# A nanobody against a Deinococcus DUF5753 protein

The starting design is a nanobody that sits on a largely helical face of its target, a DUF5753 domain-containing protein from Deinococcus.

Target sequence: MGWRIFATAEIRDSHATLYLTPQQTVCLRAKAGEALLLDRAYATVEDAIMDAAVQPQLPQPLYDALLDAVERRSHAEAEELRWTPQWPDDS

Starting nanobody: EVQLVESGGGLVQPGGSLRLSCVGSGRIESANFLGWYRQAPGQEPEFLARIGWNGGLKYADSVKGRFTISRDLAKSTVYLQMDYLKPEDTAVYYCNAVDIRRREEAWGQGTQVTVSS

Backbone model:
């Protein structure tokens, strides 16, 4: 079973990871220290970002960093690469 | 902030067609997602169609092949062409826009579509 980290962001003690599962779904997990802010699954990266955009519990700096990471990855992938399942590193 | 106004709803016979419009007051071209939902009385809102990043389209299975979403960004307008309408399509139809950079979501006030013989 292969997970792949699509995008990750970290600001101070908070972090967010958007990753792809072997079943072709998308997971978004965000924490502030030990506190779980969001842990949800979606059908697509677009669905995950739509939801994250309206989740007030995601601090703005963390959300901005995550969106920047997603945009960098989407730009690099949208032109030539196909998504390939692989296990996330330390998820 | 973006304000959205739907129009084009009305009464139509089964098998008929209707085109809904959603005009944005402001620049909806900054929105990354543009979509349509509907809600019948006593029901949860139902996703119908959306335009996402780079113009990618998504449709709910219940309307695939009958409904078509499109946009004209120069007119700040999103459209929903509805063909082969059925009585179960009767609902209030809402358009929606999400600007992921501003973290802003806008909804229209809705337009009624009634499909009845």
């Amino acid at each position: 079973m292969g997970w792949r980290i699509f995008a990750t962001a970290e600001i101070r003690d908070s972090h967010a990871t958007l990753y792809l599962t072997p079943q072709q779904t998308v997971c978004l997990r965000a924490k502030a220290g030990e506190a779980l802010l969001l842990d949800r699954a979606y059908a697509t990266v677009e669905d995950a970002i739509m939801d994250a955009a309206v989740q007030p519990q995601l601090p703005q700096p963390l959300y901005d960093a995550l969106l920047d990471a997603v945009e960098r990855r989407s730009h690099a992938e949208a032109e030539e690469l196909r998504w390939t399942p692989q296990w996330p590193d330390d998820s | 902030e973006v304000q959205l106004v739907e129009s084009g709803g009305g009464l139509v016979q089964p098998g008929g067609s209707l085109r809904l419009s959603c005009v944005g007051s402001g620049r909806i071209e900054s929105a990354n997602f543009l979509g349509w939902y509907r809600q019948a009385p006593g029901q949860e809102p139902e996703f119908l169609a959306r335009i996402g990043w780079n113009g990618g389209l998504k449709y709910a299975d219940s309307v695939k092949g009958r409904f078509t979403i499109s946009r004209d960004l120069a007119k700040s307008t999103v459209y929903l062409q509805m063909d082969y309408l059925k009585p179960e399509d009767t609902a209030v139809y809402y358009c929606n826009a999400v600007d992921i950079r501003r973290r802003e979501e806008a909804w229209g006030q809705g337009t009624q579509v009634t499909v009845s013989s």

Every structure and binding outcome here is a computed prediction, and none comes from an experiment. Numbering runs sequentially along each chain, without an antibody scheme.

The binder's F33, in CDR1, lies against target E46 and M50. In CDR2, R50 forms salt bridges with target E46 and D47, and K58 with D47. From CDR3, I100 rests among target I49, A53 and L67, R101 pairs with target D68 and E71, and R103 hydrogen-bonds to the target's backbone.

All changes are to the binder. Each design is made from and compared with the parent sequence, the best so far.

## The binding loops on the helical face

What does W53N/K58R/I100K do? The design is predicted to bind more weakly, and it has no reliable pose. In the parent, W53 lies on target E46, I49 and V70, and K58 pairs with target D47. Putting a charged lysine in I100's hydrophobic site may be costly, though the three changes cannot be separated.

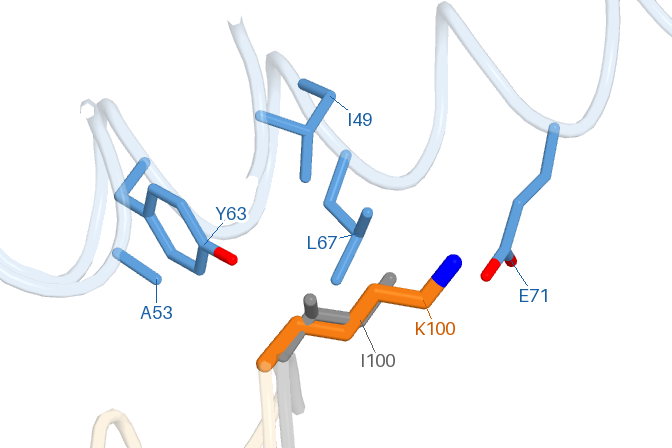
I100K beside target I49, A53, Y63 and L67, with the old side chain gray, the new one orange and target residues blue. Only one of the repeated predictions is pictured each time, with dashes for its possible hydrogen bonds; some don't hold up in repeat predictions, and the text doesn't count them.

How does A31Y/F33Y, in CDR1, fare? It is expected to be a weaker binder. A31 has no lasting contact, while F33 covers target E46 and M50. Added bulk could crowd the loop, but with no dependable pose, neither tyrosine can be singled out.

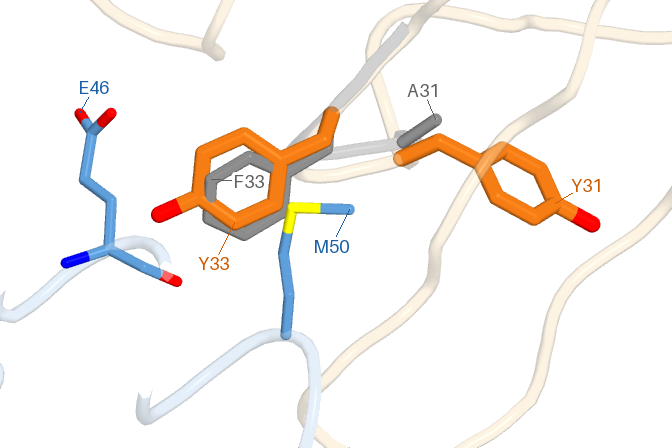
A31Y/F33Y laid onto the parent's pose, near target E46 and M50.

What follows from G56R/V98L/E105N? This design is predicted to bind more tightly and becomes the parent sequence. R56 reaches target W87, where glycine made no steady contact. L98 settles against target M50 and A53, which valine only grazed. N105 keeps the contact with target V54 while shedding a negative charge near an acidic surface. Any of these may help.

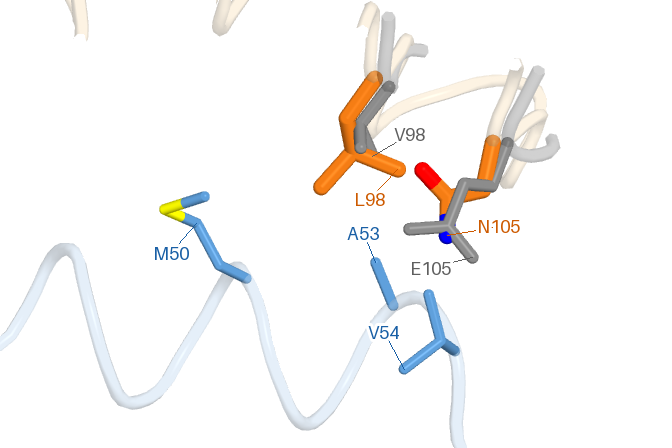
V98L and E105N with target M50, A53 and V54.

## The arginines and the hydrophobic patch

What about R50K/N54S/R103H? Predicted binding is much weaker, with no trustworthy pose. N54 only brushes the target, but R50 bridges target E46 and D47, and R103 hydrogen-bonds to target Q60 and the backbone of target A52, A53, Q55 and L58. Lysine and histidine probably cannot reproduce arginine's broad spread of hydrogen bond donors.

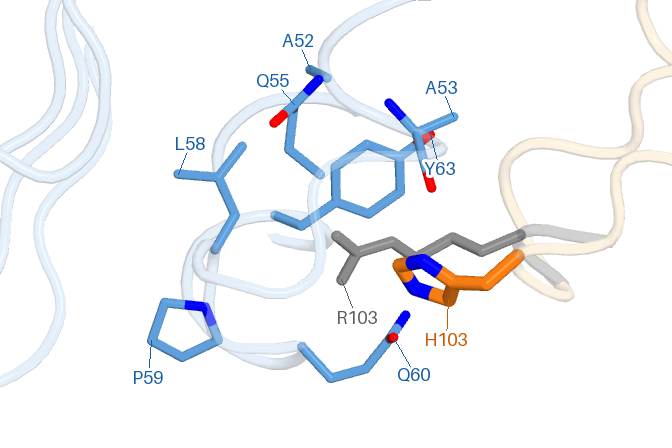
R103H laid onto the parent's pose, among target A52, A53, Q55, L58 and Q60.

How does F33W/R101V/N105R compare? A far weaker binder is expected, and its placement is uncertain. Valine cannot make R101's salt bridges to target D68 and E71. The larger side chains at 33 and 105 might also fit poorly against target M50 and V54.

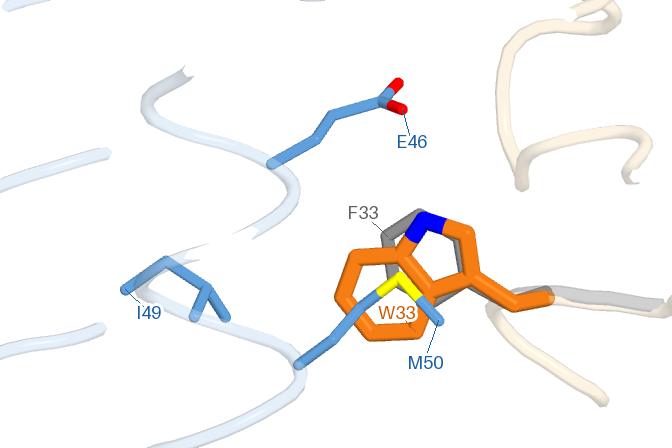
F33W laid onto the parent's pose, beside target E46, I49 and M50.

What happens with N54L/R103A? The design is predicted to bind much more weakly and finds no convincing pose. Alanine has no side-chain donors and little surface to lay against target A53 and Y63. Since N54 hardly touches the target, losing R103 is the likelier cause.

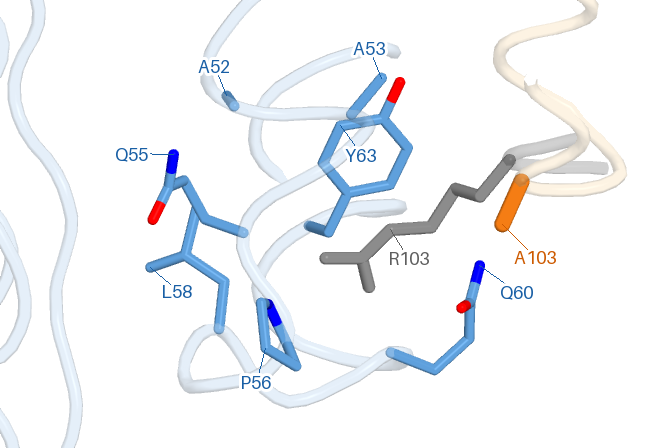
R103A laid onto the parent's pose, near target A53, Q55, L58, Q60 and Y63.

Where does F33H/R56G/L98D lead? It leads to much weaker predicted binding, without a settled pose. Glycine gives up R56's contact with target W87, and histidine makes position 33 more polar. Aspartate replaces the leucine on target M50 and A53, where a charge would probably lose water without gaining a partner.

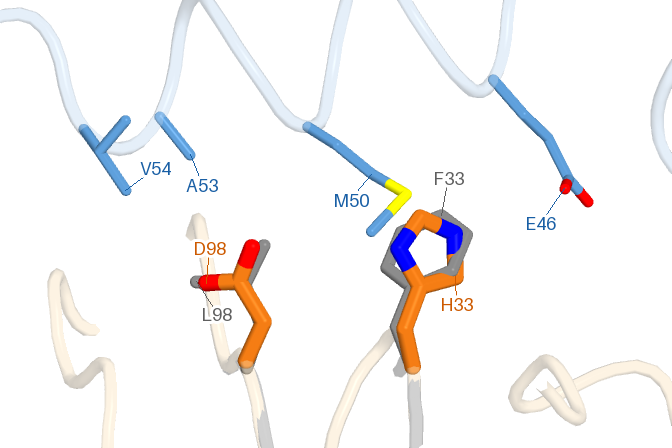
F33H and L98D laid onto the parent's pose, with target E46, M50, A53 and V54.

And F33H/I100F? This too is expected to be a far weaker binder, with no clear placement. Histidine offers target M50 a less hydrophobic ring. Phenylalanine is hydrophobic, but may be too broad and rigid for I100's space among target I49, A53 and L67.

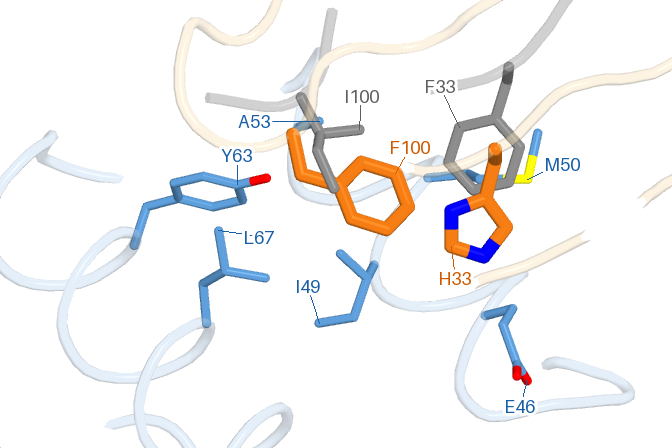
F33H and I100F with target E46, I49, M50, A53 and L67.

What is the effect of G52L/R101D/R103K? Binding is predicted to be much weaker, and no reliable pose emerges. Leucine adds bulk where G52 skims target E46. Aspartate at 101 would face like charges on target D68 and E71, and lysine at 103 keeps the charge but loses arginine's flat hydrogen-bonding group.

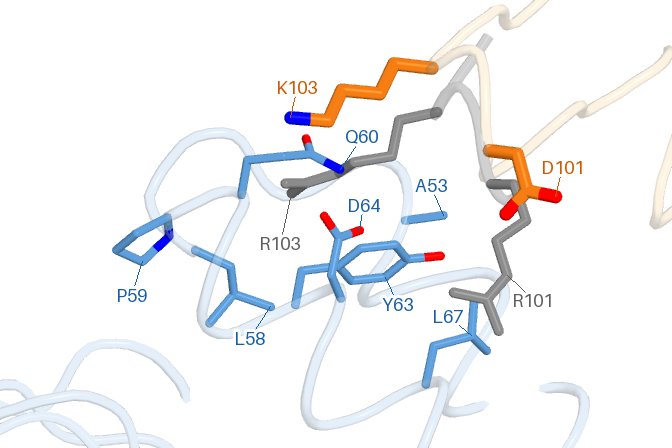
R101D and R103K laid onto the parent's pose, near target A53, L58, Q60, Y63, D64 and L67.

How does CDR3 take L98I/R101F? The result is expected to be a much weaker binder, again with an uncertain pose. Phenylalanine could cover target L67, as R101 does, but cannot form its salt bridges. Isoleucine branches nearer the backbone than leucine and may meet target M50 differently.

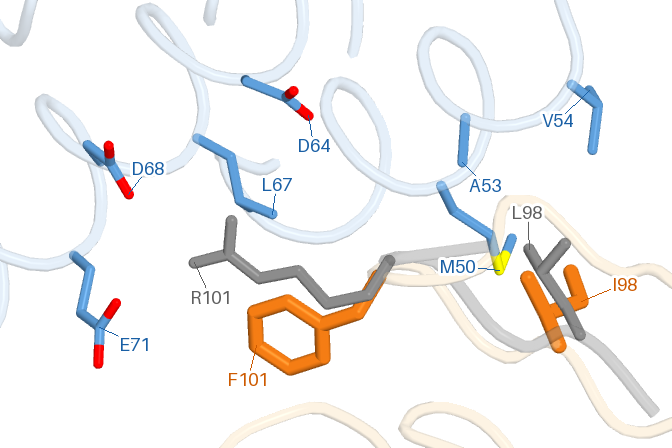
L98I and R101F with target M50, A53, L67, D68 and E71.

## Around target E46 and L67

What comes of F33Y/W53S/E104D? The design is predicted to bind more tightly and takes over as the parent sequence. The pose shifts, and Y33 keeps the ring contacts with target E46 and M50 while adding a hydrogen bond to E46. Serine gives up W53's contacts with target E46 and I49, and position 104 has no steady contact before or after. The new hydrogen bond is a plausible contributor, but F33Y also appeared in the A31Y design, so its surroundings seem to matter.

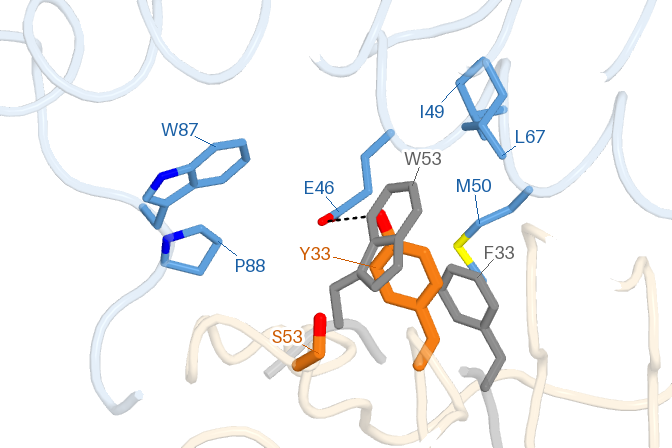
F33Y and W53S near target E46, I49 and M50.

What does I100V/N105T bring? It brings much weaker predicted binding and a shifted pose. V100 keeps target I49 and L67 and the backbone hydrogen bond with target Y63, but loses target A53. T105 only grazes target V54, and Y33's hydrogen bond to target E46 disappears. Small local losses appear to unsettle the wider interface.

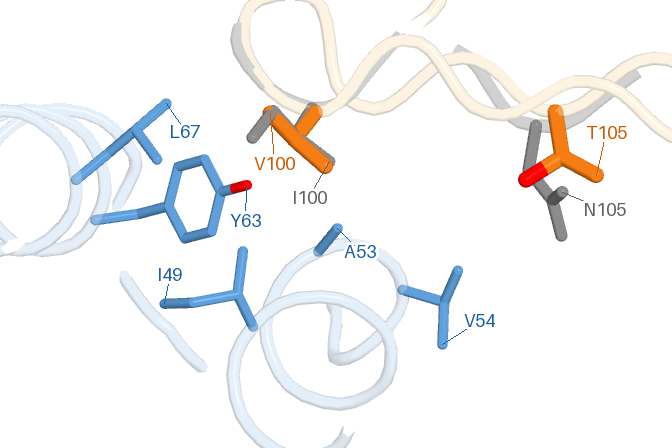
I100V and N105T with target I49, A53, V54, Y63 and L67.

How does Y33I/R103K perform? It is predicted to bind far more weakly, with no dependable pose. Isoleucine lacks both the ring and the hydroxyl that meet target E46. Lysine features in a much weaker prediction again, suggesting that charge alone cannot replace R103's hydrogen bonds.

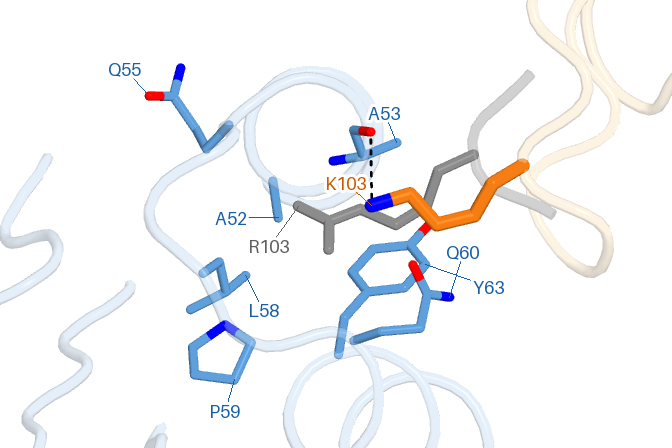
R103K among target A52, A53, Q55, L58 and Q60.

What results from Y33T/L57R/R101H? A much weaker binder is expected. T33 retains target M50 but loses E46, and position 57 still makes no steady contact. H101 stays on target L67 but trades the salt bridges for a hydrogen bond to target E71. The pose moves, R50 loses its salt bridge to target E46, and I100 leaves target L67.

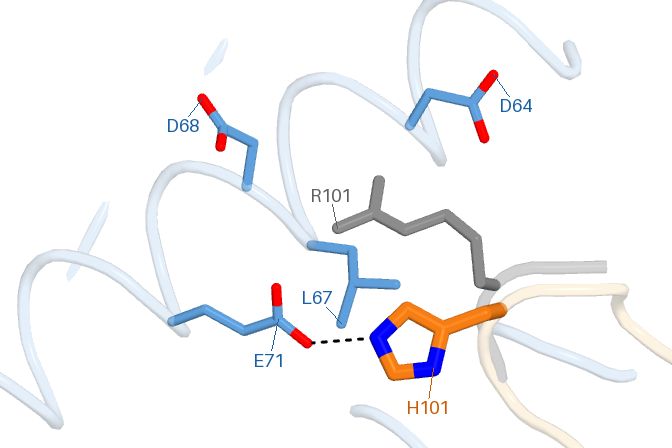
R101H beside target D64, L67, D68 and E71.

What about Y33R/Y59A/R101K? Predicted binding is far weaker, and the pose is unresolved. Y59 has no lasting target contact. Arginine at 33 removes the ring from target M50 and may crowd the binder's R50. Lysine could in principle still pair with target D68 or E71, so its share of the loss is unclear.

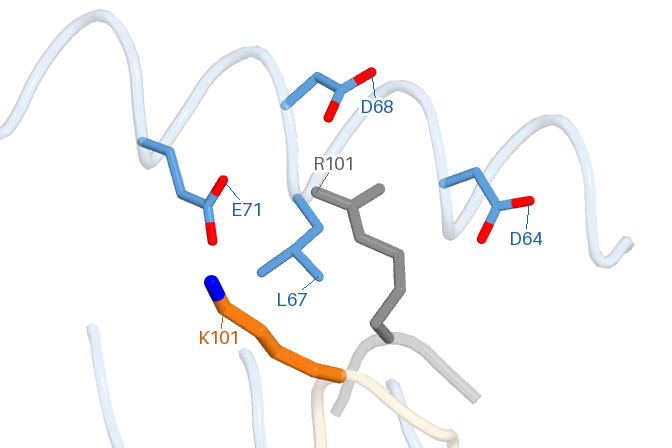
R101K beside target D64, L67, D68 and E71.

How does L57D/K58Q/Y59F, in CDR2, fare? It is predicted to bind more weakly. Positions 57 and 59 make no steady contact in either form. Q58 loses the salt bridge to target D47 and merely brushes E46, and in the shifted pose R50 loses its bridge to target E46. A more negative CDR2 probably suits this acidic patch less well.

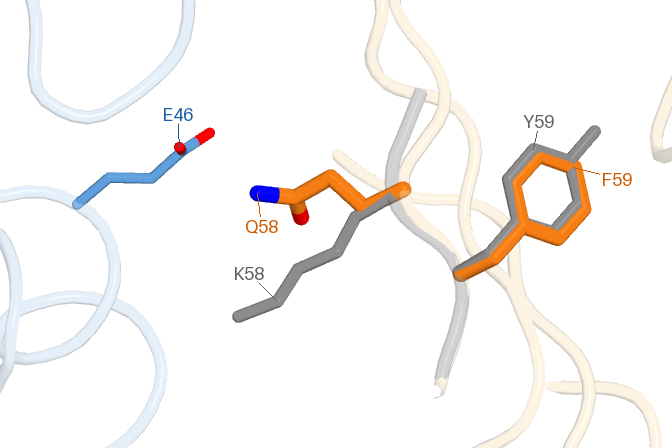
K58Q and Y59F near target E46, with the old binder laid onto the new pose.

What does G52A/I100L do? It is expected to be a stronger binder and becomes the parent sequence. Position 52 has no steady contact either way. L100 gives up target A53 but reaches target W83, keeping I49, L67 and the backbone hydrogen bond with Y63. The binder's R50 also now lies against target E46. Leucine's shape may suit the site better, though alanine could help by stiffening CDR2.

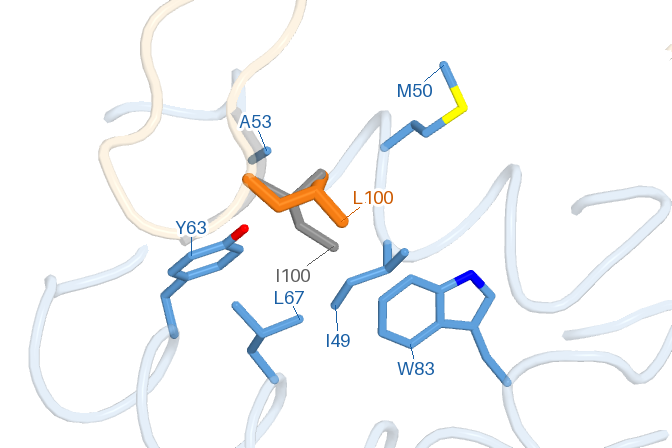
I100L among target I49, A53, Y63, L67 and W83.

## The whole interface

The best design carries F33Y/G52A/W53S/G56R/V98L/I100L/E104D/E105N. It is predicted to bind much more tightly than the start, with moderate confidence in the modelled interface.

Final nanobody: EVQLVESGGGLVQPGGSLRLSCVGSGRIESANYLGWYRQAPGQEPEFLARIASNGRLKYADSVKGRFTISRDLAKSTVYLQMDYLKPEDTAVYYCNALDLRRRDNAWGQGTQVTVSS

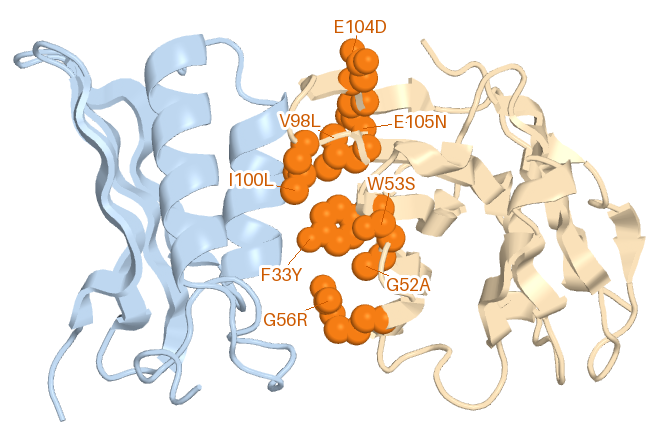
The final complex, with the target pale blue, the binder pale orange and side chains that differ from the start as orange spheres.

Because changes always come in groups, each position's preference is an inference. The predictions favor positive side chains facing both acidic patches. The binder's R50, R56 and K58 serve target E46 and D47, although R56 also lies near the like-charged target R82. R101 serves target D64, D68 and E71. Position 103 appears to need arginine to hydrogen-bond with the backbone from target A52 to L58.

Between these polar sites, the predictions favor leucine at 98 on target M50, and leucine at 100 among target I49, L67 and W83. Tyrosine at 33 covers target M50 and hydrogen-bonds to E46, while asparagine at 105 rests on target V54. They argue against replacing R101 or R103, even with lysine, removing positive charge from CDR2, putting charges at 98 or 100, and dropping the aromatic ring at 33.